Scientist: The target is a DUF4363 family protein from Ammoniphilus sp. CFH 90114: MLLVSCVNPFKVPMTEQQDIKSWILKAEKEISKDNWREAQKIGNELSDGWGSIRKRISLNASSDEMTQMDIAIEQFKVYVKEEDKTVALAEVERLKQLWQTLASL

The starting antibody Fv, numbered sequentially along each chain, is: VH: QVQLQESGPGLVKPSETLSLTCTVSGYSISSGHVWGWIRQPPGKGLEWIGSIGRHGKTLYNPSLKTRVTISVDTSKNQFSLKLSSVTAADTAVYYCARLLEGKLVPQPGNENSRDIWGQGTMVTVSS VL: QSALTQPPSASGSPGQSVTISCTGTSSDVGDYQPVSWYQQHPGKAPKLMIYEDSNRPSGVPDRFSGSKSGNTASLTVSGLQAEDEADYYCSSLDDDVNLVFGGGTKLTVL

Modelled complex:
């Protein structure tokens, strides 16, 4: 059981901070539908959302873990801009993995 | 049970370095969490001094930053505070703590999801 | 201003409810960074009563409750008892993720 599943782990009242996991899942759906414009908007939301929580977790997350997430988000944005479905979806799977590691910290 | 215990000199002369050690039992410091030092001058409130994470990354109160060093000795399961150039204003009870801050998802009811504080040690800065 | 503001004192009679406020500027609380509340009896270390605005650790009575609205967090102690007489501190993170404590509130049970 994870009581965390009942509470948004990044809940900040009145914040525009978003659930990173939900954005990754939405990106997967939009890319699958060839909705590249929406996927690009989600890429920007991921970048902004990660930036907002990056400082908060910096004492507990390693520099390597944080750098891998930085890189993965930027690579995702490139693949979405290129409209390359195969590599964009592969990067979504990598983002899921990286986020699972960071969220477990 | 996880326990934290402060140790170090109770009296420090002005301009010298205050040095304290926190010994952690029942939990390995390298396993996670944020480890902090907090102080409380007599009759006054709590002031965070600084913290250190599981990978040795530190964050210090900006008002103390130039005088503070926090470090970890994993072989002894200890973390320490050095505060240089002390004055009477540094007289306080000093606490070490395992803090929830820095965790993405605290888990209620779990021992690893709690603050744990030492009992505190009084340090007096006096000539 | 980097400090959280609390009233210096609060009081109530046994059985009543008392609410202690903790107000930050937007930079001191950040964008509603999680707020914690600590209880401290004389000569003792602080004890965590509330974390992430409204959650109670195991062993904390449910008559202690926390809430947050805007830049203000609140600790409510209902059914006041003599042992609730203590100092109460809020804490949160500022924009640079520094840990910040409020100035403390001395709660007196009349």

Colleague: All structures and binding outcomes here are computational predictions, not measurements.

Scientist: What happens in the first round, with VH V105L and VL Y32W?

Colleague: The pair ranks about the same, so the starting design remains the incumbent. VL Y32 only grazes target V12 and P13, whereas tryptophan lies against target E16, G49, S52 and I53 as the antibody settles differently. Either side chain at VH 105 just brushes target A103. The extra packing brings no evident advantage.

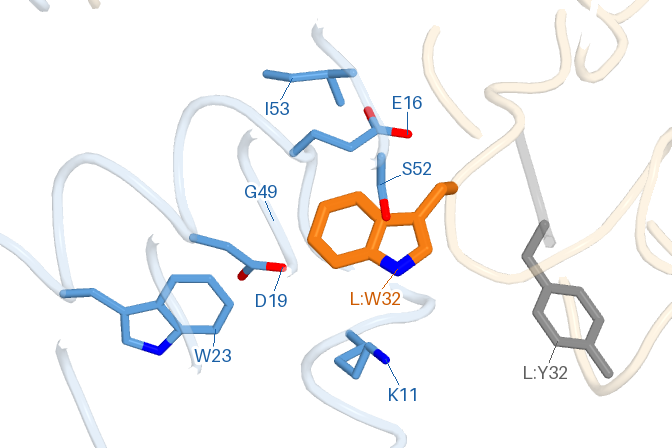
VL Y32W near target E16, G49, S52 and I53, with the old binder overlaid on the new pose, the old side chain gray, the new orange and target residues blue. The close-ups each come from a single predicted structure, whose polar contacts are dashed; some don't hold up in repeat predictions, and the text doesn't count them.

Scientist: What about VH V34M with VL D53I?

Colleague: Predicted affinity is essentially unchanged, and neither swap is kept. Methionine rests on target L59 as valine does, while VL 53 loses its faint contact with target P13. The antibody repositions, gaining contacts that include a salt bridge from VL E52 to target R56, but VH L104 leaves target A103.

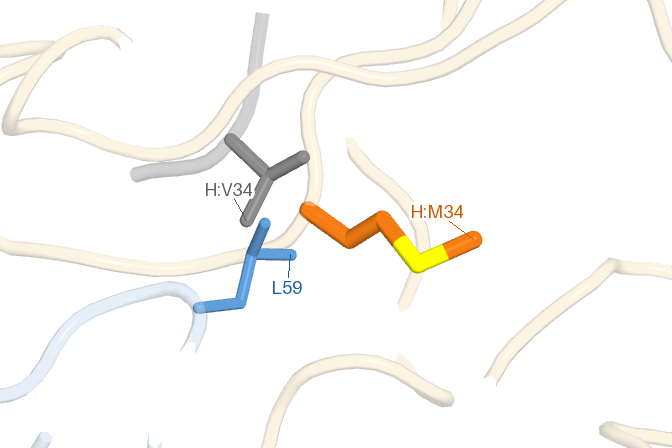
VH V34M beside target L59.

Scientist: How do VH L104I, VL Y32R and VL N55I fare together?

Colleague: They rank better and become the incumbent. In CDR-H3, isoleucine keeps leucine's contacts with target I57 and A103 and adds W99 and L102, so its branching may suit that hydrophobic patch. In CDR-L1, arginine replaces a glancing tyrosine contact with a salt bridge to target E16. VL 55 has no stable contact either way, and VL D96 loses its salt bridge to target K55. No single swap can take the credit.

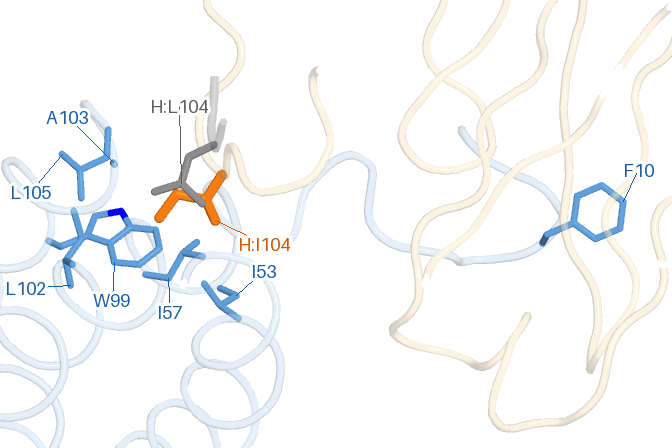
VH L104I among target I57, W99, L102 and A103.

Scientist: On that new background, what do VH V34F and VH V105T do?

Colleague: They are expected to hurt, and both are dropped. In the incumbent, VH V34 sits against target L59, and VH V105 against target Q17 and A103. The variant cannot be placed reliably, so crowding by phenylalanine or a poorly accommodated threonine hydroxyl are only guesses.

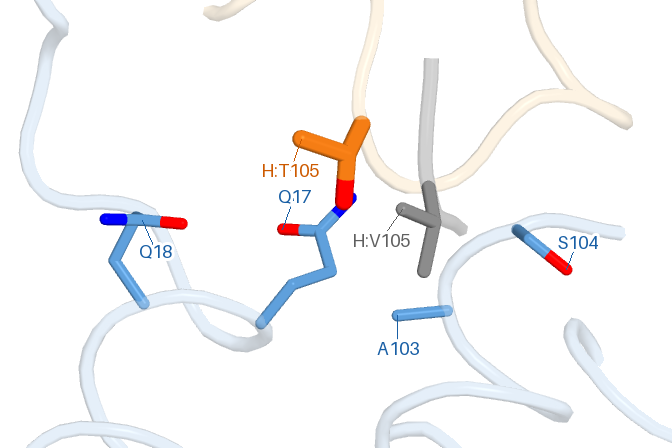
VH V105T near target Q17, Q18, A103 and S104.

Scientist: And VH G32E with VH S51T?

Colleague: That pair ranks worse, so the incumbent stays. VH 32 goes from skimming target N60 to hydrogen bonding with it through the binder's backbone, and also meets target L105. VH 51 loses a marginal contact with target L59. Elsewhere, VH R54 loses its salt bridge to target E65 and VH I104 leaves target L102, which may outweigh the new contacts.

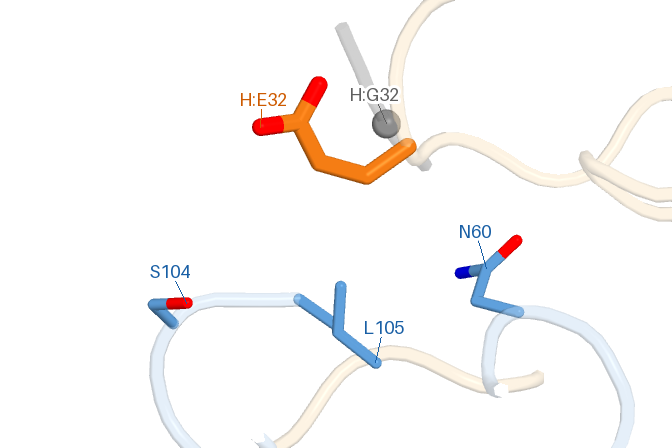
VH G32E beside target N60, S104 and L105.

Scientist: The next round combines VH R54Y, I104E and P106V. What is the outcome?

Colleague: A large predicted loss, and none is kept. The incumbent's VH R54 bonds to target N60 and E65, VH I104 occupies the hydrophobic patch, and VH P106 has no persistent contact. Burying a carboxylate is usually costly, making glutamate a plausible culprit, but the variant has no trustworthy structure and the swaps are not separated.

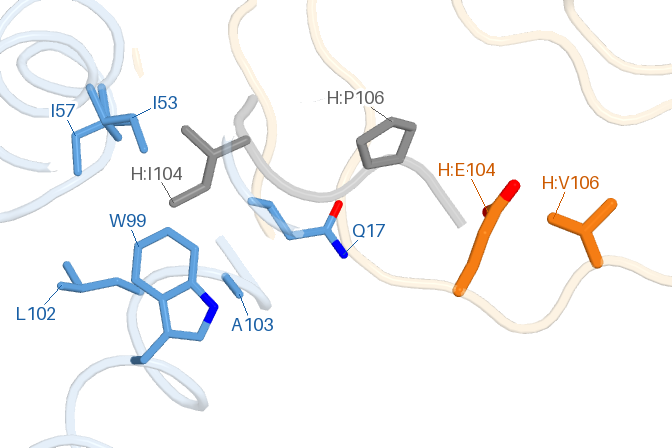
VH I104E and P106V overlaid on the incumbent's pose, near target I57, W99, L102 and A103.

Scientist: What comes of VH L59N and VH G102D?

Colleague: The variant is predicted to bind far more weakly and is discarded. In the incumbent, VH L59 meets the target's own L59, and VH G102 lies lightly against target R56, I57 and N60. No dependable arrangement emerges afterwards. Asparagine may spoil the nonpolar contact, or aspartate may not fit where glycine does.

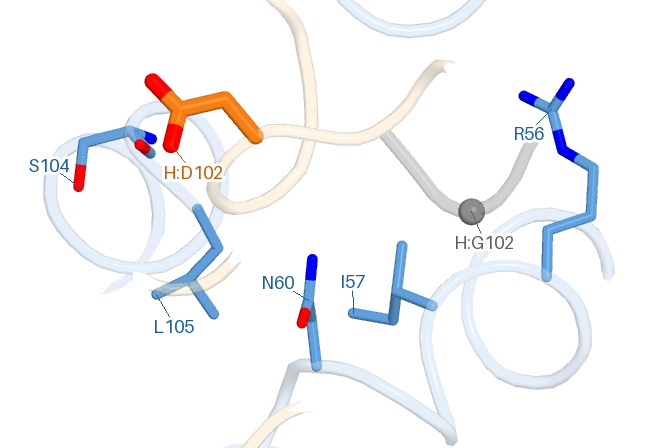
VH G102D overlaid on the incumbent's pose, near target R56, I57 and N60.

Scientist: How about VH I104L, VH V105K and VL R32Y?

Colleague: Predicted affinity is lower, so the incumbent holds. Leucine keeps target I57 and W99 but exchanges L102 and A103 for I53. Lysine gives up valine's packing with target Q17 and A103, and tyrosine cannot form arginine's salt bridge to target E16. Two of these swaps restore starting residues, so the result fits the earlier predicted gain, though lysine could also be responsible.

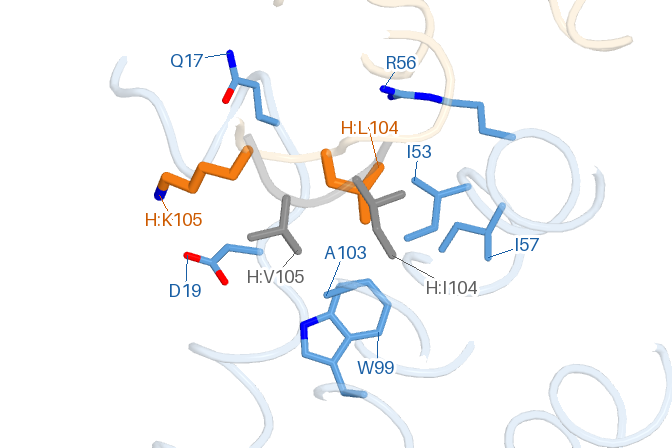
VH I104L and V105K near target Q17, I53, I57, W99 and A103.

Scientist: Where do VH T58R and VL S54G land?

Colleague: About level with the incumbent, and neither carries forward. VH 58 loses a slight touch on target L59, while VL 54 acquires one on target V12 and P13. VL V97 also picks up target L59. Both swapped positions appear peripheral.

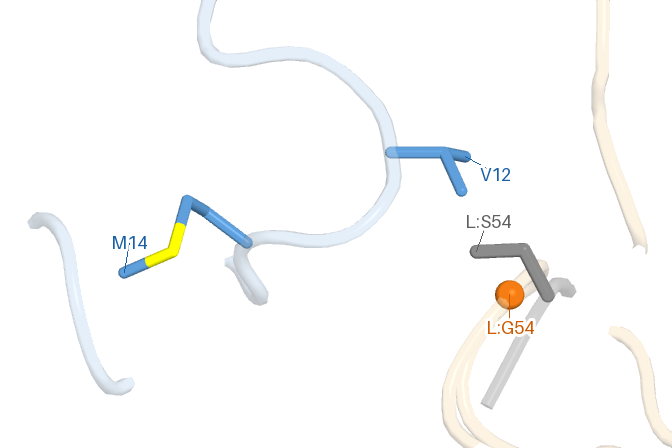
VL S54G near target V12 and M14.

Scientist: What if VH R54F accompanies VL R32Y?

Colleague: That ranks worse and is set aside. It removes the VH arginine that pairs with target E65 and the VL arginine that pairs with target E16. Losing both charges may matter, but the modelled complex is too uncertain to show what either ring does.

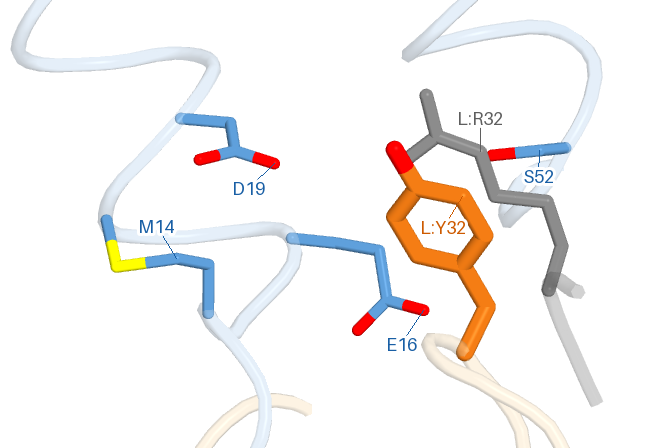
VL R32Y near target M14, E16, D19 and S52.

Scientist: What is the result for VL D53V and VL L93F?

Colleague: A predicted gain, giving a new incumbent. Aspartate at VL 53 has no lasting contact, whereas valine nestles against target M14, a sensible nonpolar match. Phenylalanine, like leucine before it, lies against target R56, and an aromatic face may suit arginine better. Meanwhile, VL R32 trades its salt bridge with target E16 for a hydrogen bond to the backbone of target P13, so that bridge seems dispensable.

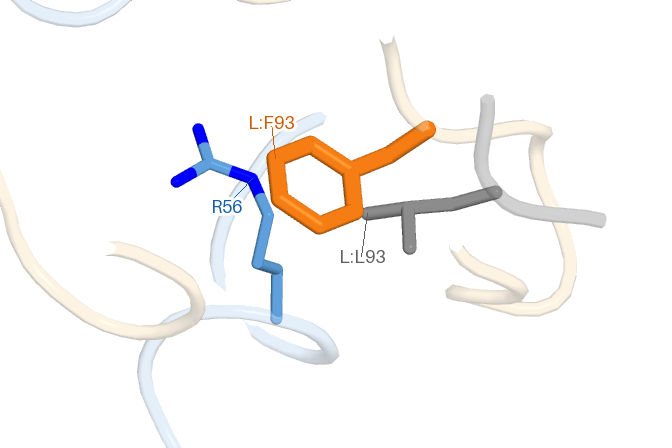
VL L93F beside target R56.

Scientist: And the round with VH R54L and VH E101W?

Colleague: This variant is predicted to bind more tightly, and both swaps are kept. Leucine gives up arginine's salt bridge to target E65, but retains the backbone hydrogen bond with target L59 and covers target N60, A61 and S62. Tryptophan keeps glutamate's contact with target L59, adding packing and hydrogen bonds with target R56. Arginine is therefore not essential at VH 54, although tryptophan could be compensating for its removal.

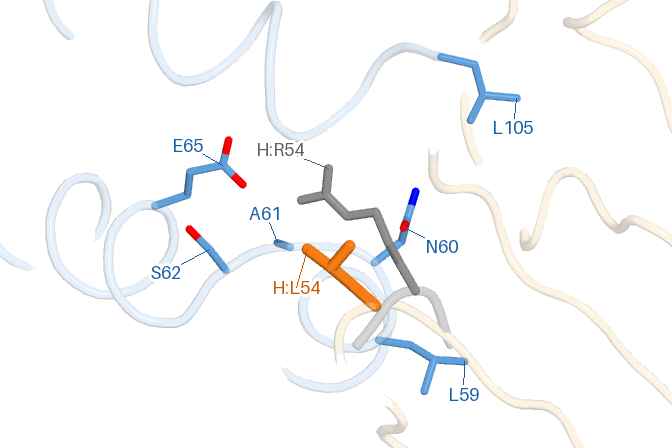
VH R54L near target L59, N60, A61, S62 and E65.

Scientist: What follows from VH P106L with VH D115E?

Colleague: Predicted affinity is higher, and this becomes the incumbent. Proline contacts target S104, while leucine also reaches target Q100 and makes a backbone-to-backbone hydrogen bond with target L105. Replacing proline frees a backbone NH and relaxes the loop's geometry, which may help it pair with the target's C-terminal end. Neither residue at VH 115 holds a target contact, but an indirect contribution remains possible.

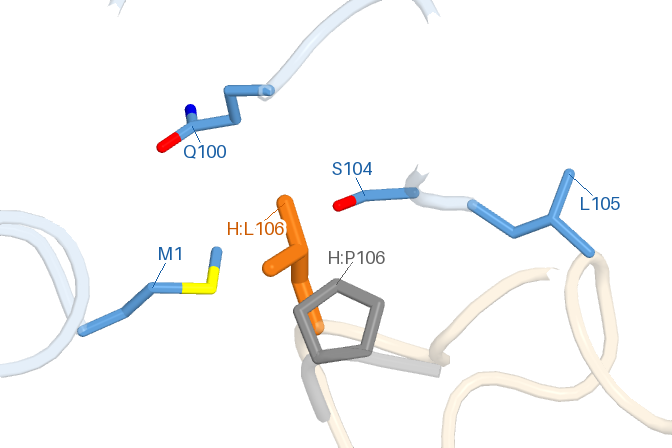
VH P106L near target Q100, S104 and L105.

Scientist: How do VH Q107N and VH S113A compare?

Colleague: They make no appreciable difference to the ranking, so the incumbent stands. Asparagine just reaches target L105, where glutamine has no regular contact. Alanine sits against that same leucine as serine does, suggesting the hydroxyl matters little.

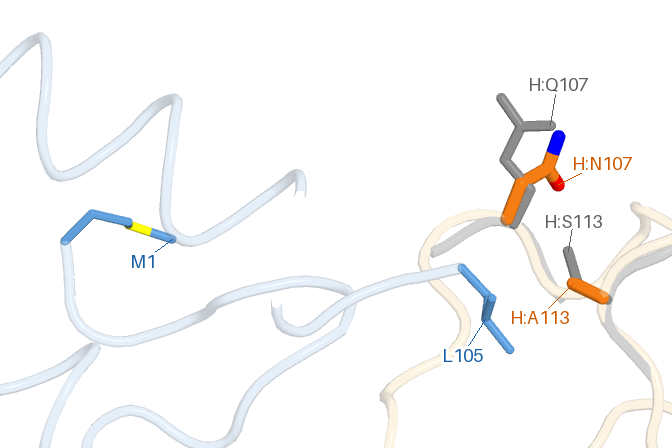
VH S113A and Q107N near target M1 and L105.

Scientist: And VH N110D with VH S113A?

Colleague: That ranks far worse and is rejected. VH 110 has no stable target contact before or after, yet VH 113 now leaves target L105, and VH I104 and L106 both lose their backbone hydrogen bonds to it. VL R32 regains its bridge to target E16 without rescuing the design. Since VH S113A is tolerated in the previous round, suspicion falls on aspartate, alone or with alanine, perhaps through reshaping CDR-H3.

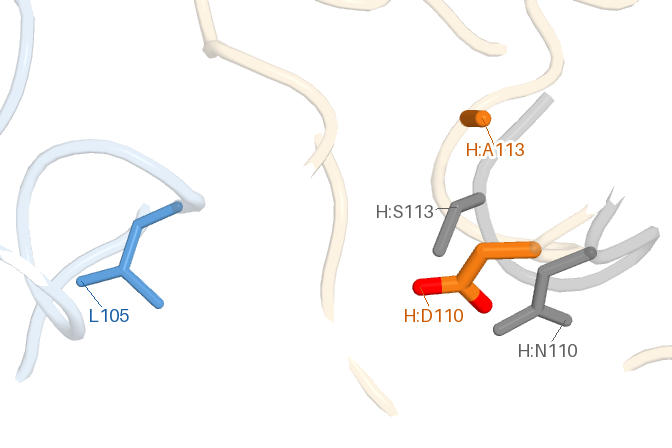
VH S113A and N110D near target L105.

Scientist: Which design is best overall?

Colleague: The one carrying VH R54L, E101W, L104I, P106L and D115E, with VL Y32R, D53V, N55I and L93F. It ranks far better than the start, and its interface is predicted with confidence.

Its sequence is: VH: QVQLQESGPGLVKPSETLSLTCTVSGYSISSGHVWGWIRQPPGKGLEWIGSIGLHGKTLYNPSLKTRVTISVDTSKNQFSLKLSSVTAADTAVYYCARLLWGKIVLQPGNENSREIWGQGTMVTVSS VL: QSALTQPPSASGSPGQSVTISCTGTSSDVGDRQPVSWYQQHPGKAPKLMIYEVSIRPSGVPDRFSGSKSGNTASLTVSGLQAEDEADYYCSSFDDDVNLVFGGGTKLTVL

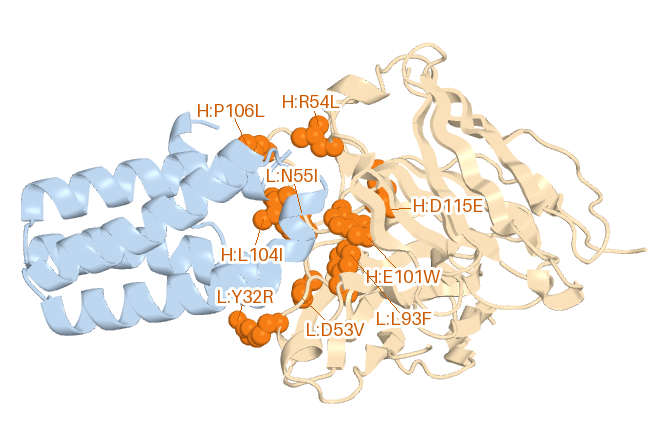
The whole final complex, with the target pale blue, the binder pale orange and side chains that differ from the start as orange spheres.

Scientist: So what does this target want from a binder?

Colleague: The predictions favor nonpolar packing along target K55 to S62. Aromatic VH W101 and VL F93 meet target R56, aliphatic VH V34 and L59 meet target L59, and VH L54 covers target N60 to S62. VH K57 adds hydrogen bonds to the target backbone there.

They also favor a CDR-H3 that pairs with the target's C-terminal backbone through hydrophobic VH I104 and L106, with VH K103 alongside. Around target M14 to D19, they favor mixed chemistry: nonpolar VL V53 on target M14, VL E52 hydrogen bonding to target T15 and Q17, and positive VL R32, which ends up paired with target D19.

Because the swaps come in groups, the cautions are tentative. The predictions argue against acidic residues at VH 102, 104 and 110, aromatic rings at VH 34 and 54, and a return to tyrosine at VL 32. They favor preserving packing and the loop's backbone pairing over keeping any particular salt bridge.